The target was a STAS domain-containing protein from Pseudomonadota.

Target sequence: MNGKNAQMFEIQLGPSGEVVMAGRLDATQCDGALRFLEAVAAPRVIDLARLEYIASSGLRVFLLTQKRVRGSGAGLRLINVPPQIHDIFRYAGFDRIIDMSRAAG

Starting minibinder sequence: MERERAFSEEELRREARDLREVKRELLELIREEHAEEGEAATAAFKRYYRELTRELMSSEPIRRVLRLMAAQARRQ

Folding the sequences together gives this model.
């Protein structure tokens, strides 16, 4: 089961309460990702270690979530961001509004 | 040689349009946050915002993102 999910998008809470994303965040997955993030009372940390793909519409998921958590005085932190995904965020300008750290490596 | 699929020309144009729209939304969020803090009207912020807009909407960063996205998509 888990091997087939490596290419499918998954989002869930991790053991420390962080949000964990894995797989491919494309246009078809964005509504589900947004609904999950809206159900988490205070999403602060999102672990992207296993994110393999992000489309432009997937960037909007982070934008809308950041806007929402800023309304409560908080902010998102993205951790373990794979290098290629980090470059996408950086060239799209998201490092200006969201705290993020690259995967060790 | 394994076959791979990159973005078609139509898909690339759609991604570029979506990316530009997302960048505009990002810029609007930055402006809104500074307005809530009372900073949006300052000359310093207006200058910063103008330069940031020029930087983010220029062709090279957009082309760079699209290349990175296409590289992600080449997996089967």
């Amino acid at each position: 089961m888990n091997g087939k999910n490596a290419q499918m998008f998954e989002i869930q809470l991790g053991p420390s309460g962080e949000v964990v994303m894995a797989g491919r965040l494309d246009a078809t997955q964005c509504d589900g990702a947004l609904r999950f993030l809206e159900a988490v009372a205070a999403p602060r940390v999102i672990d992207l270690a296993r994110l393999e793909y992000i489309a432009s519409s997937g960037l909007r998921v982070f934008l809308l979530t950041q806007k929402r958590v800023r309304g409560s005085g908080a902010g998102l932190r993205l951790i373990n961001v794979p290098p290629q995904i980090h470059d996408i965020f950086r060239y799209a300008g998201f490092d200006r509004i969201i705290d993020m750290s690259r995967a060790a490596g | 040689m394994e076959r791979e699929r990159a973005f078609s020309e139509e898909e690339l144009r759609r991604e570029a349009r979506d990316l530009r729209e997302v960048k505009r939304e990002l810029l609007e969020l930055i402006r809104e946050e500074h307005a809530e803090e009372g900073e949006a009207a300052t000359a310093a912020f207006k200058r910063y915002y103008r330069e940031l807009t020029r930087e983010l909407m220029s062709s090279e960063p957009i082309r760079r993102v699209l290349r990175l996205m296409a590289a992600q998509a080449r997996r089967q």

All structures and binding outcomes described here were computed by a prediction model rather than measured.

## Mutant 1

The starting binder, as first parent, received three swaps: Leu19Ser, Ile30Gln and Met69Phe. Leu19 had grazed target Ser56, Leu59 and Ala92, Ile30 had rested on target Ile97, and Met69 on target Ala55, Ser56 and Ile88. With these swaps, the predicted complex seemed far more loosely bound, and the parent was kept. No reliable binding arrangement emerged, so the loss could not be traced to one swap.

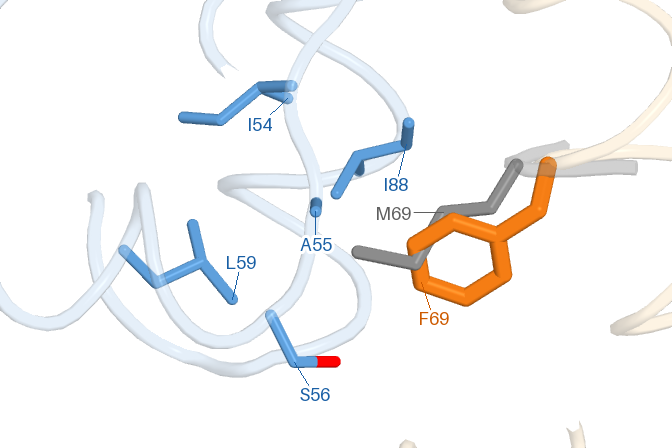
Met69Phe near target Ala55, Ser56 and Ile88, with the old side chain gray, the new one orange and target residues blue. Throughout, dashed lines are the polar contacts of just the one model drawn; a bond that most other predictions lack is treated as absent in the text.

## Mutant 2

Glu21Phe replaced a residue at the edge of target Arg60, and Leu29Ile one lying against target Leu63 and Lys67. The predicted verdict was an equivalent binder, and neither swap was retained. Phe21 leaned on Arg60, while Ile29 preserved leucine's contacts, as might be expected of a similarly sized hydrophobic side chain.

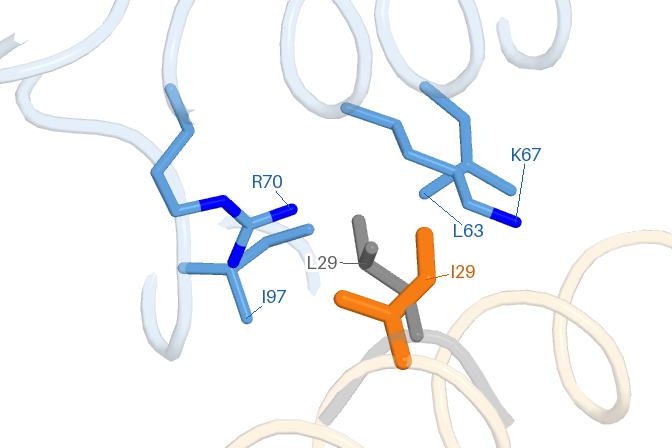
Leu29Ile beside target Leu63 and Lys67.

## Mutant 3

This mutant combined Leu56Phe, Leu68Gly and Ala73Leu. Leu68 had nestled against target Asp87, Ile88 and Tyr91, whereas Leu56 had only skimmed target Ala92 and Gly93, and Ala73 target Tyr53. Computed binding fell sharply against the parent, which stood. Phe56 reached target Arg96 and Leu73 met Tyr53, but Gly68 left leucine's site nearly empty. Glycine also destabilizes helices, making it a plausible cause.

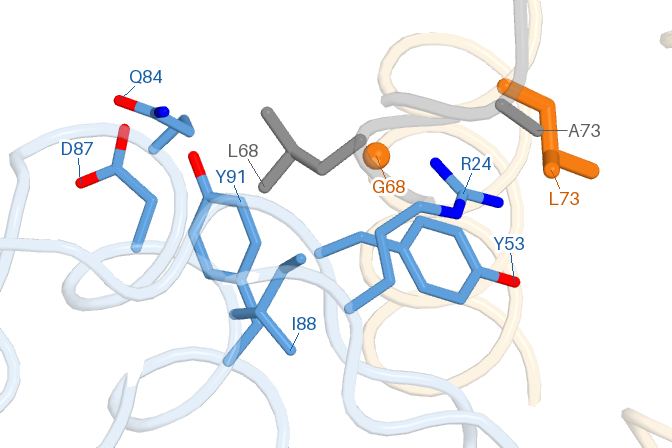
Leu68Gly and Ala73Leu with target Tyr53, Asp87, Ile88 and Tyr91.

## Mutant 4

Lys23Arg, Leu68Phe and Ala73Phe were made together. Lys23 had hydrogen-bonded to the backbone of target Tyr91 and touched Ala92; Leu68 had covered target Asp87, Ile88 and Tyr91, and Ala73 had bordered Tyr53. The swaps left a much weaker predicted binder and were discarded. The new residues kept or extended those contacts. Binder Arg64 lost its hydrogen bond to target Tyr91, but the contacts offered little explanation for so large a drop.

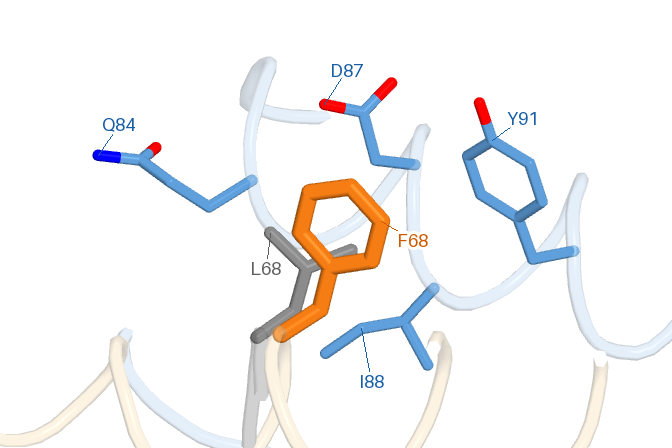
Leu68Phe among target Gln84, Asp87, Ile88 and Tyr91.

## Mutant 5

Glu25Leu and Glu55Lys replaced the salt-bridge partners of target Arg60 and Arg96, respectively, and Leu56Phe enlarged a residue near target Gly93. The modelled complex seemed about as tightly bound as the parent, which was retained. Leu25 settled against target Leu63 and Leu64, Phe56 met target Gly93 and Arg96, and Lys55 made no lasting contact. Either the salt bridges contributed little or the new packing offset their loss.

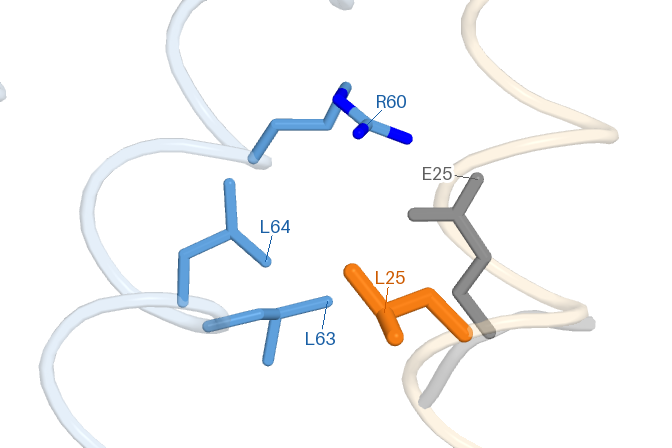
Glu25Leu near target Arg60, Leu63 and Leu64.

## Mutant 6

The swaps were Leu29Asn, Leu56Asn and Arg64Met. Leu29 had lain against target Leu63 and Lys67, Leu56 near target Ala92 and Gly93, and Arg64 had hydrogen-bonded to target Tyr91. The mutant was predicted to be an equivalent binder and was not adopted. Both asparagines made only glancing contact, and Met64 stayed against Tyr91 without the bond. Neither that bond nor Leu29's packing appeared essential.

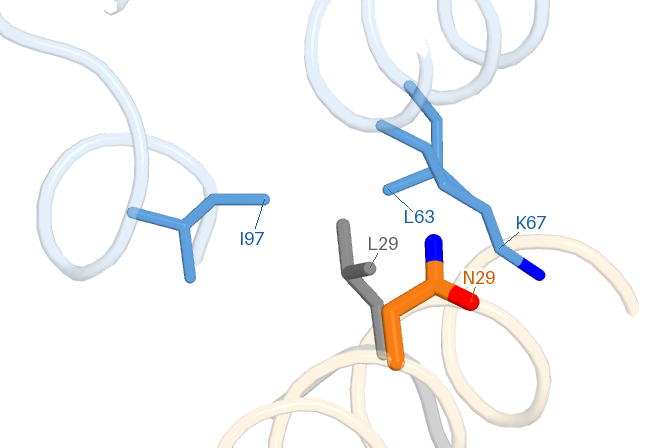
Leu29Asn near target Leu63, Lys67 and Ile97.

## Mutant 7

Asp18Val altered a residue that had brushed target Ser56 and Arg60, and Leu29Tyr the neighbor of target Leu63 and Lys67. Predicted binding rose, and this mutant became the parent. Val18 fitted against target Ser56 and Ser57, and the larger Tyr29 extended its reach to target Gln66 and Ile97. Binder Glu32 lost its salt bridge to target Lys67. Broader packing along the binder's first helix probably outweighed this, although the swaps' shares were unresolved.

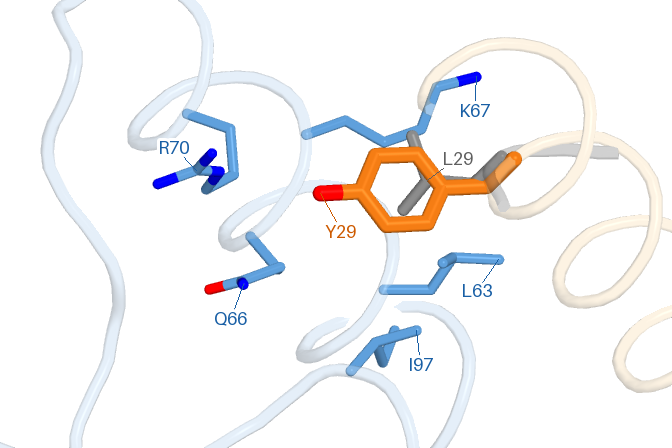
Leu29Tyr with target Leu63, Gln66, Lys67 and Ile97.

## Mutant 8

Phe7Tyr, Lys23Arg and Ile30Thr came next. Phe7 had lightly touched target Tyr53, Lys23 had engaged target Tyr91 and Ala92, and Ile30 target Ile97. These swaps gave a weaker predicted binder and were dropped. Tyr7 hydrogen-bonded to Tyr53, and Arg23 kept the backbone bond to Tyr91 but left Ala92. The smaller, more polar Thr30 scarcely reached Ile97. Reduced packing at position 23 or 30 may have been responsible.

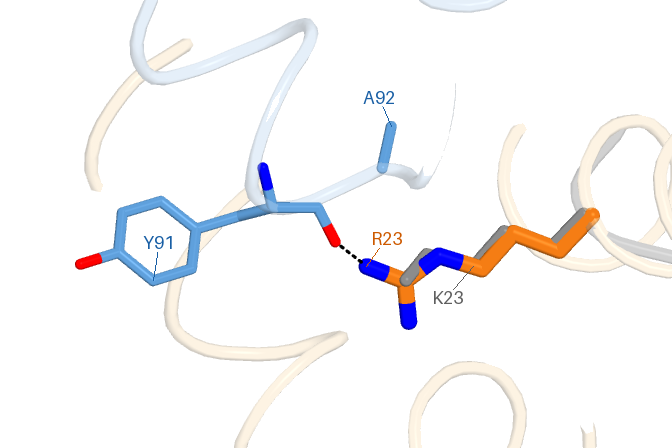
Lys23Arg beside target Tyr91 and Ala92.

## Mutant 9

Glu33Gln and Glu55Lys changed acids that had formed salt bridges with target Arg70 and Arg96, respectively. The predicted complex seemed just as tightly bound, so the parent remained. Gln33 only grazed Arg70, and Lys55 placed a positive charge near Arg96. Tolerance of both suggested that these ion pairs mattered little, perhaps because water screens surface charges.

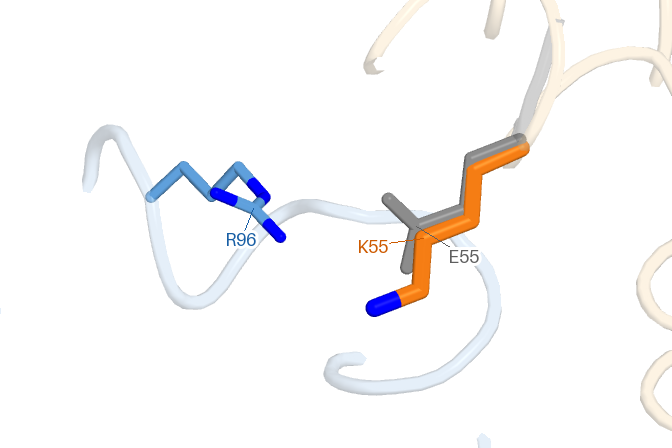
Glu55Lys near target Arg96.

## Mutant 10

Leu56Ala shortened a side chain resting on target Gly93, and Leu68Phe enlarged the one against target Asp87, Ile88 and Tyr91. The computed verdict was an impaired binder, and the parent was kept. Ala56 lost touch with the target, Phe68 kept leucine's partners, and binder Lys23 and Glu55 lost their interactions. Since earlier mutants had tolerated Phe or Asn at 56, suspicion fell on the ring's fit at 68, though it was never tested alone.

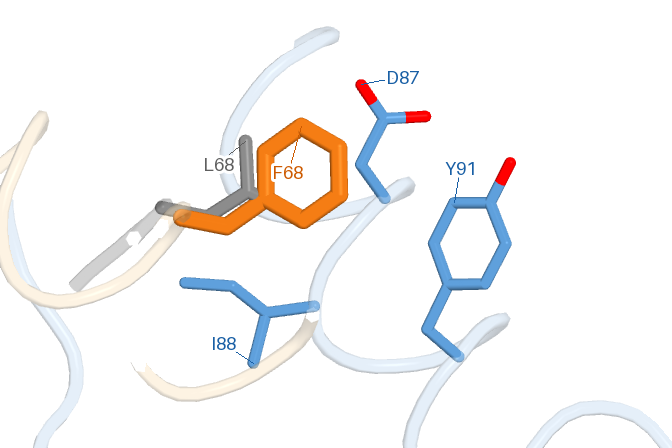
Leu68Phe against target Asp87, Ile88 and Tyr91.

## Mutant 11

Phe7Tyr, on the fringe of target Tyr53, was paired with Tyr29Asn, which replaced the ring spanning target Leu63, Gln66, Lys67 and Ile97. Predicted binding was level with the parent, which stayed. Asn29 made little contact, but Tyr7 hydrogen-bonded to Tyr53 and binder Glu32 regained its salt bridge to target Lys67. These gains may have compensated, or Val18 may have supplied much of mutant 7's advantage.

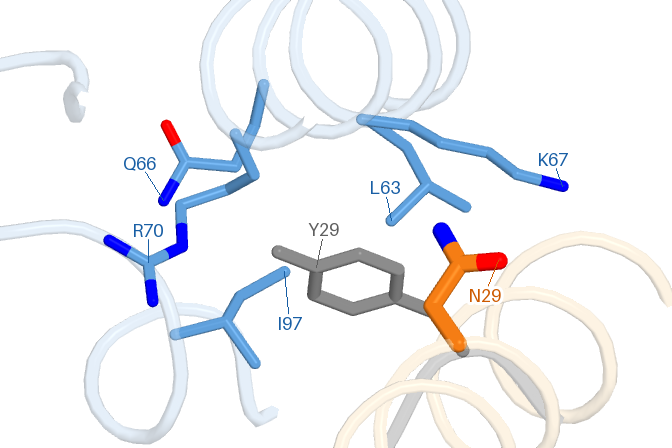
Tyr29Asn with target Leu63, Gln66, Lys67 and Ile97.

## Mutant 12

This mutant carried Phe7Trp, Lys23Leu and Leu68Ala. Phe7 had skimmed target Tyr53, Lys23 had bonded to the target's Tyr91 backbone, and Leu68 had covered target Asp87, Ile88 and Tyr91. The swaps were predicted to weaken the binder greatly and were set aside. Trp7 rested on Tyr53, but Leu23 touched only target Ala92, Ala68 lost steady contact, and binder Arg64 came away from Tyr91. Losing several holds around Tyr91 at once was the likely cause.

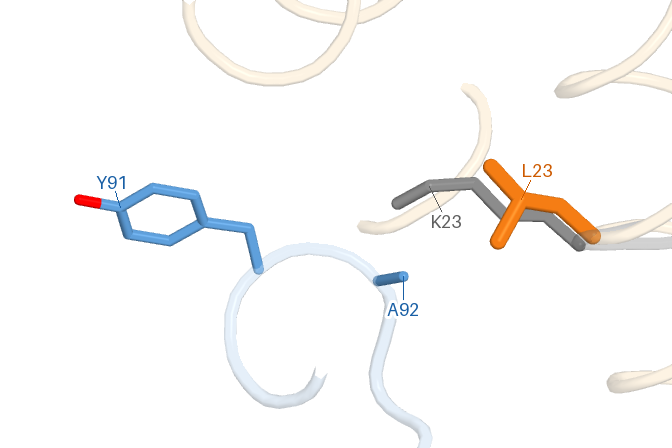
Lys23Leu beside target Tyr91 and Ala92.

## Mutant 13

Glu15Tyr was combined with Arg75Thr. Glu15 had hydrogen-bonded to both the side chain and backbone of target Ser56, while Arg75 had merely approached target Gln84. The modelled complex seemed far more loosely bound, and the parent was retained. The binder could not be placed with confidence. Glu15 was the likelier source, since a bulky ring cannot readily reproduce a carboxylate's hydrogen bonds.

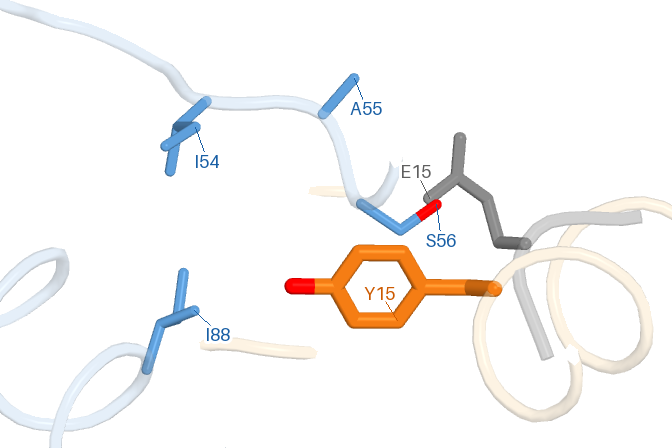
Glu15Tyr near target Ile54, Ala55, Ser56 and Ile88.

## Mutant 14

The swaps were Met69Gln, Gln72Leu and Arg75Ala. Met69 had contacted target Ala55, Ser56 and Ile88. Gln72 had touched target Tyr53 and Ile88 and bonded to the Ile54 backbone, and Arg75 had been marginal to target Gln84. The prediction was an improved binder, and it became the parent. Gln69 took over the Ile54 bond, added one to Ser56 and lay against Tyr53. Leu72 met target Gln84 and Ile85, while Ala75 made no stable contact. Exchanging the polar and hydrophobic positions probably matched each to its surroundings, though no swap was isolated.

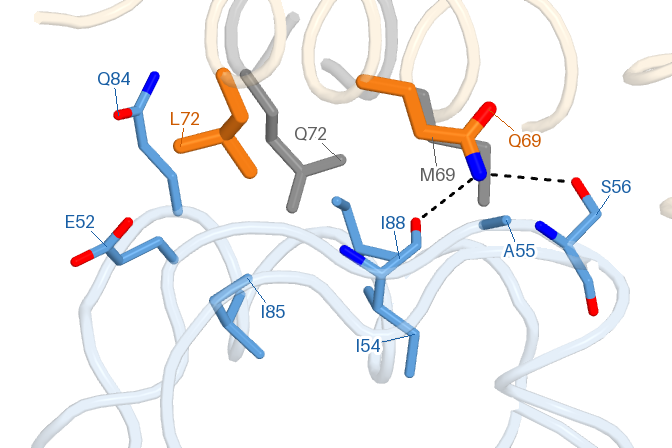
Met69Gln and Gln72Leu with target Ile54, Ser56, Gln84 and Ile85.

## Mutant 15

Phe7Trp, Arg64Lys and Ala71Arg were introduced. Phe7 had by now settled on target Tyr53, Arg64 had bonded to target Tyr91, and Ala71 had bordered target Gln84. Computed binding was essentially flat, and the parent stood. Trp7 and Arg71 made only slight contact. Lys64 lay along Tyr91 without the hydrogen bond, again suggesting that this bond was dispensable.

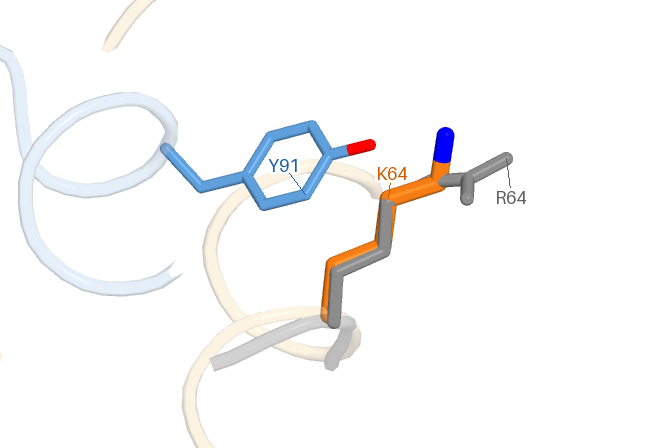
Arg64Lys beside target Tyr91.

## Mutant 16

Phe7Glu, Leu26Ile and Leu72Phe altered three hydrophobic contacts: Phe7 with target Tyr53, Leu26 with target Gly93, Phe94 and Ile97, and Leu72 with target Gln84 and Ile85. They left a weaker predicted binder and were not kept. Ile26 added target Leu63 and Phe72 added target Tyr53 and Ile88, but Glu7 and binder Ala73 lost Tyr53. Disturbed packing around that tyrosine may have outweighed the additions.

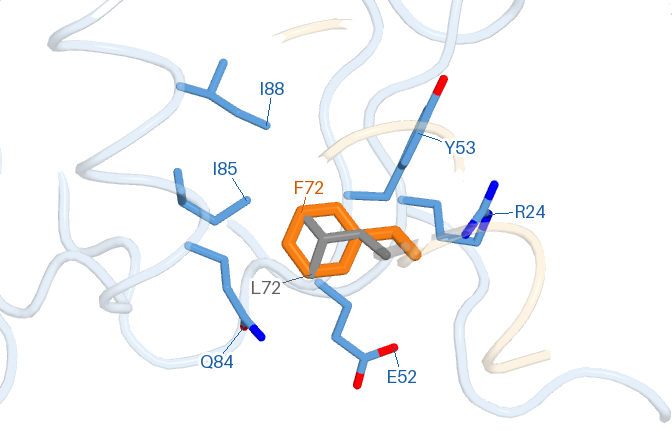
Leu72Phe among target Tyr53, Gln84, Ile85 and Ile88.

## Mutant 17

This mutant combined Glu21Thr, Ile30Leu and Glu33Asp. The glutamates had paired with target Arg60 and Arg70, respectively, and Ile30 had rested on target Ile97. The predicted complex seemed about as tightly bound, and the parent remained. Thr21 gave up its salt bridge, while Leu30 and Asp33 kept their partners, probably because they preserved the original chemistry.

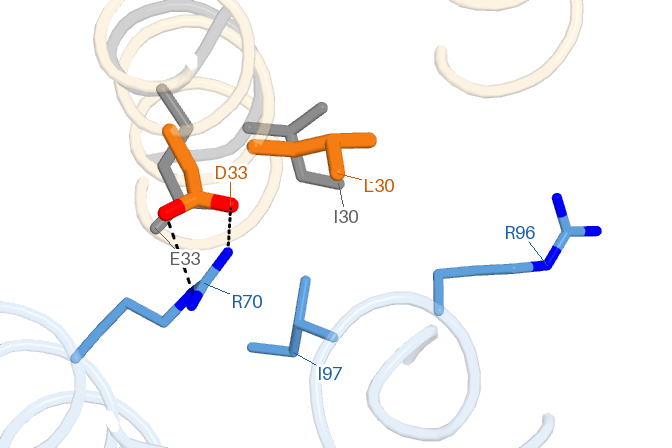
Ile30Leu and Glu33Asp with target Arg70, Arg96 and Ile97.

## Mutant 18

Glu21Tyr, Lys23Gly and Leu56Pro replaced residues contacting, respectively, target Arg60, target Tyr91 and Ala92, and target Gly93. The predicted verdict was a severely impaired binder, and the parent was kept. No dependable docking was found. Glycine and proline inside helices may have undermined the fold, in addition to the loss of Lys23's side chain.

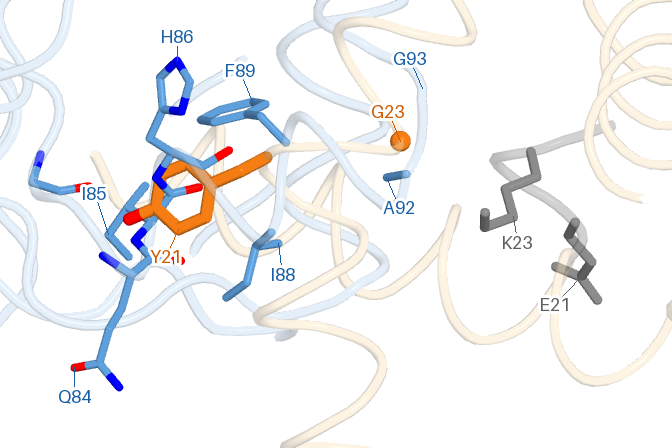
Glu21Tyr and Lys23Gly, with the mutant laid onto the earlier design's pose, and target residues including Ile88, Phe89, Ala92 and Gly93.

## Final design

Mutant 14 was the best overall, carrying Asp18Val, Leu29Tyr, Met69Gln, Gln72Leu and Arg75Ala. It was predicted to bind better than the starting design, with a confidently modelled interface.

Final sequence: MERERAFSEEELRREARVLREVKRELLEYIREEHAEEGEAATAAFKRYYRELTRELMSSEPIRRVLRLQAALARAQ

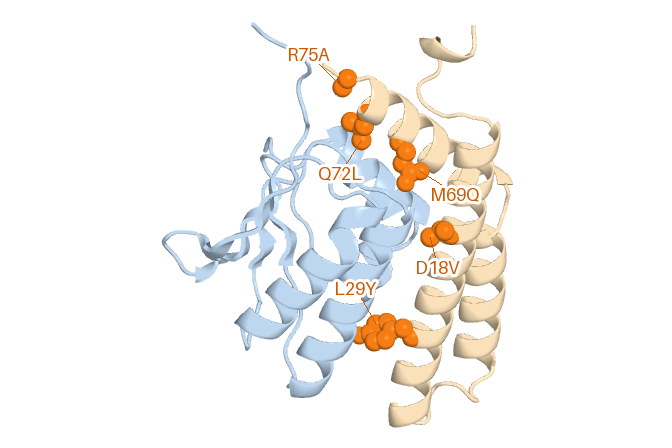
The final complex, with the target pale blue, the binder pale orange and side chains that differ from the start as orange spheres.

Because swaps always came in groups, individual preferences remained inferences. Around target Ile88 and Tyr91, the predictions favored binder Leu68 and Lys23: every mutant replacing either fared worse. Around target Ile54 and Ser56, they favored hydrogen bonding from binder Glu15 and Gln69, with a compact hydrophobic Val18 alongside. They also favored aliphatic side chains at binder position 72, against target Gln84 and Ile85, and Ile or Leu at 30, against target Ile97. Binder Val22 and Leu26 covered target Phe94, although their importance was not established.

Binder positions 29 and 64 tolerated varied side chains, and individual salt bridges to target Arg60, Arg70 and Arg96 appeared expendable. The predictions disfavored mutants with aromatic rings at binder positions 15, 68, 69 or 72, very small residues at 68, polar residues at 30, or glycine or proline within the helices.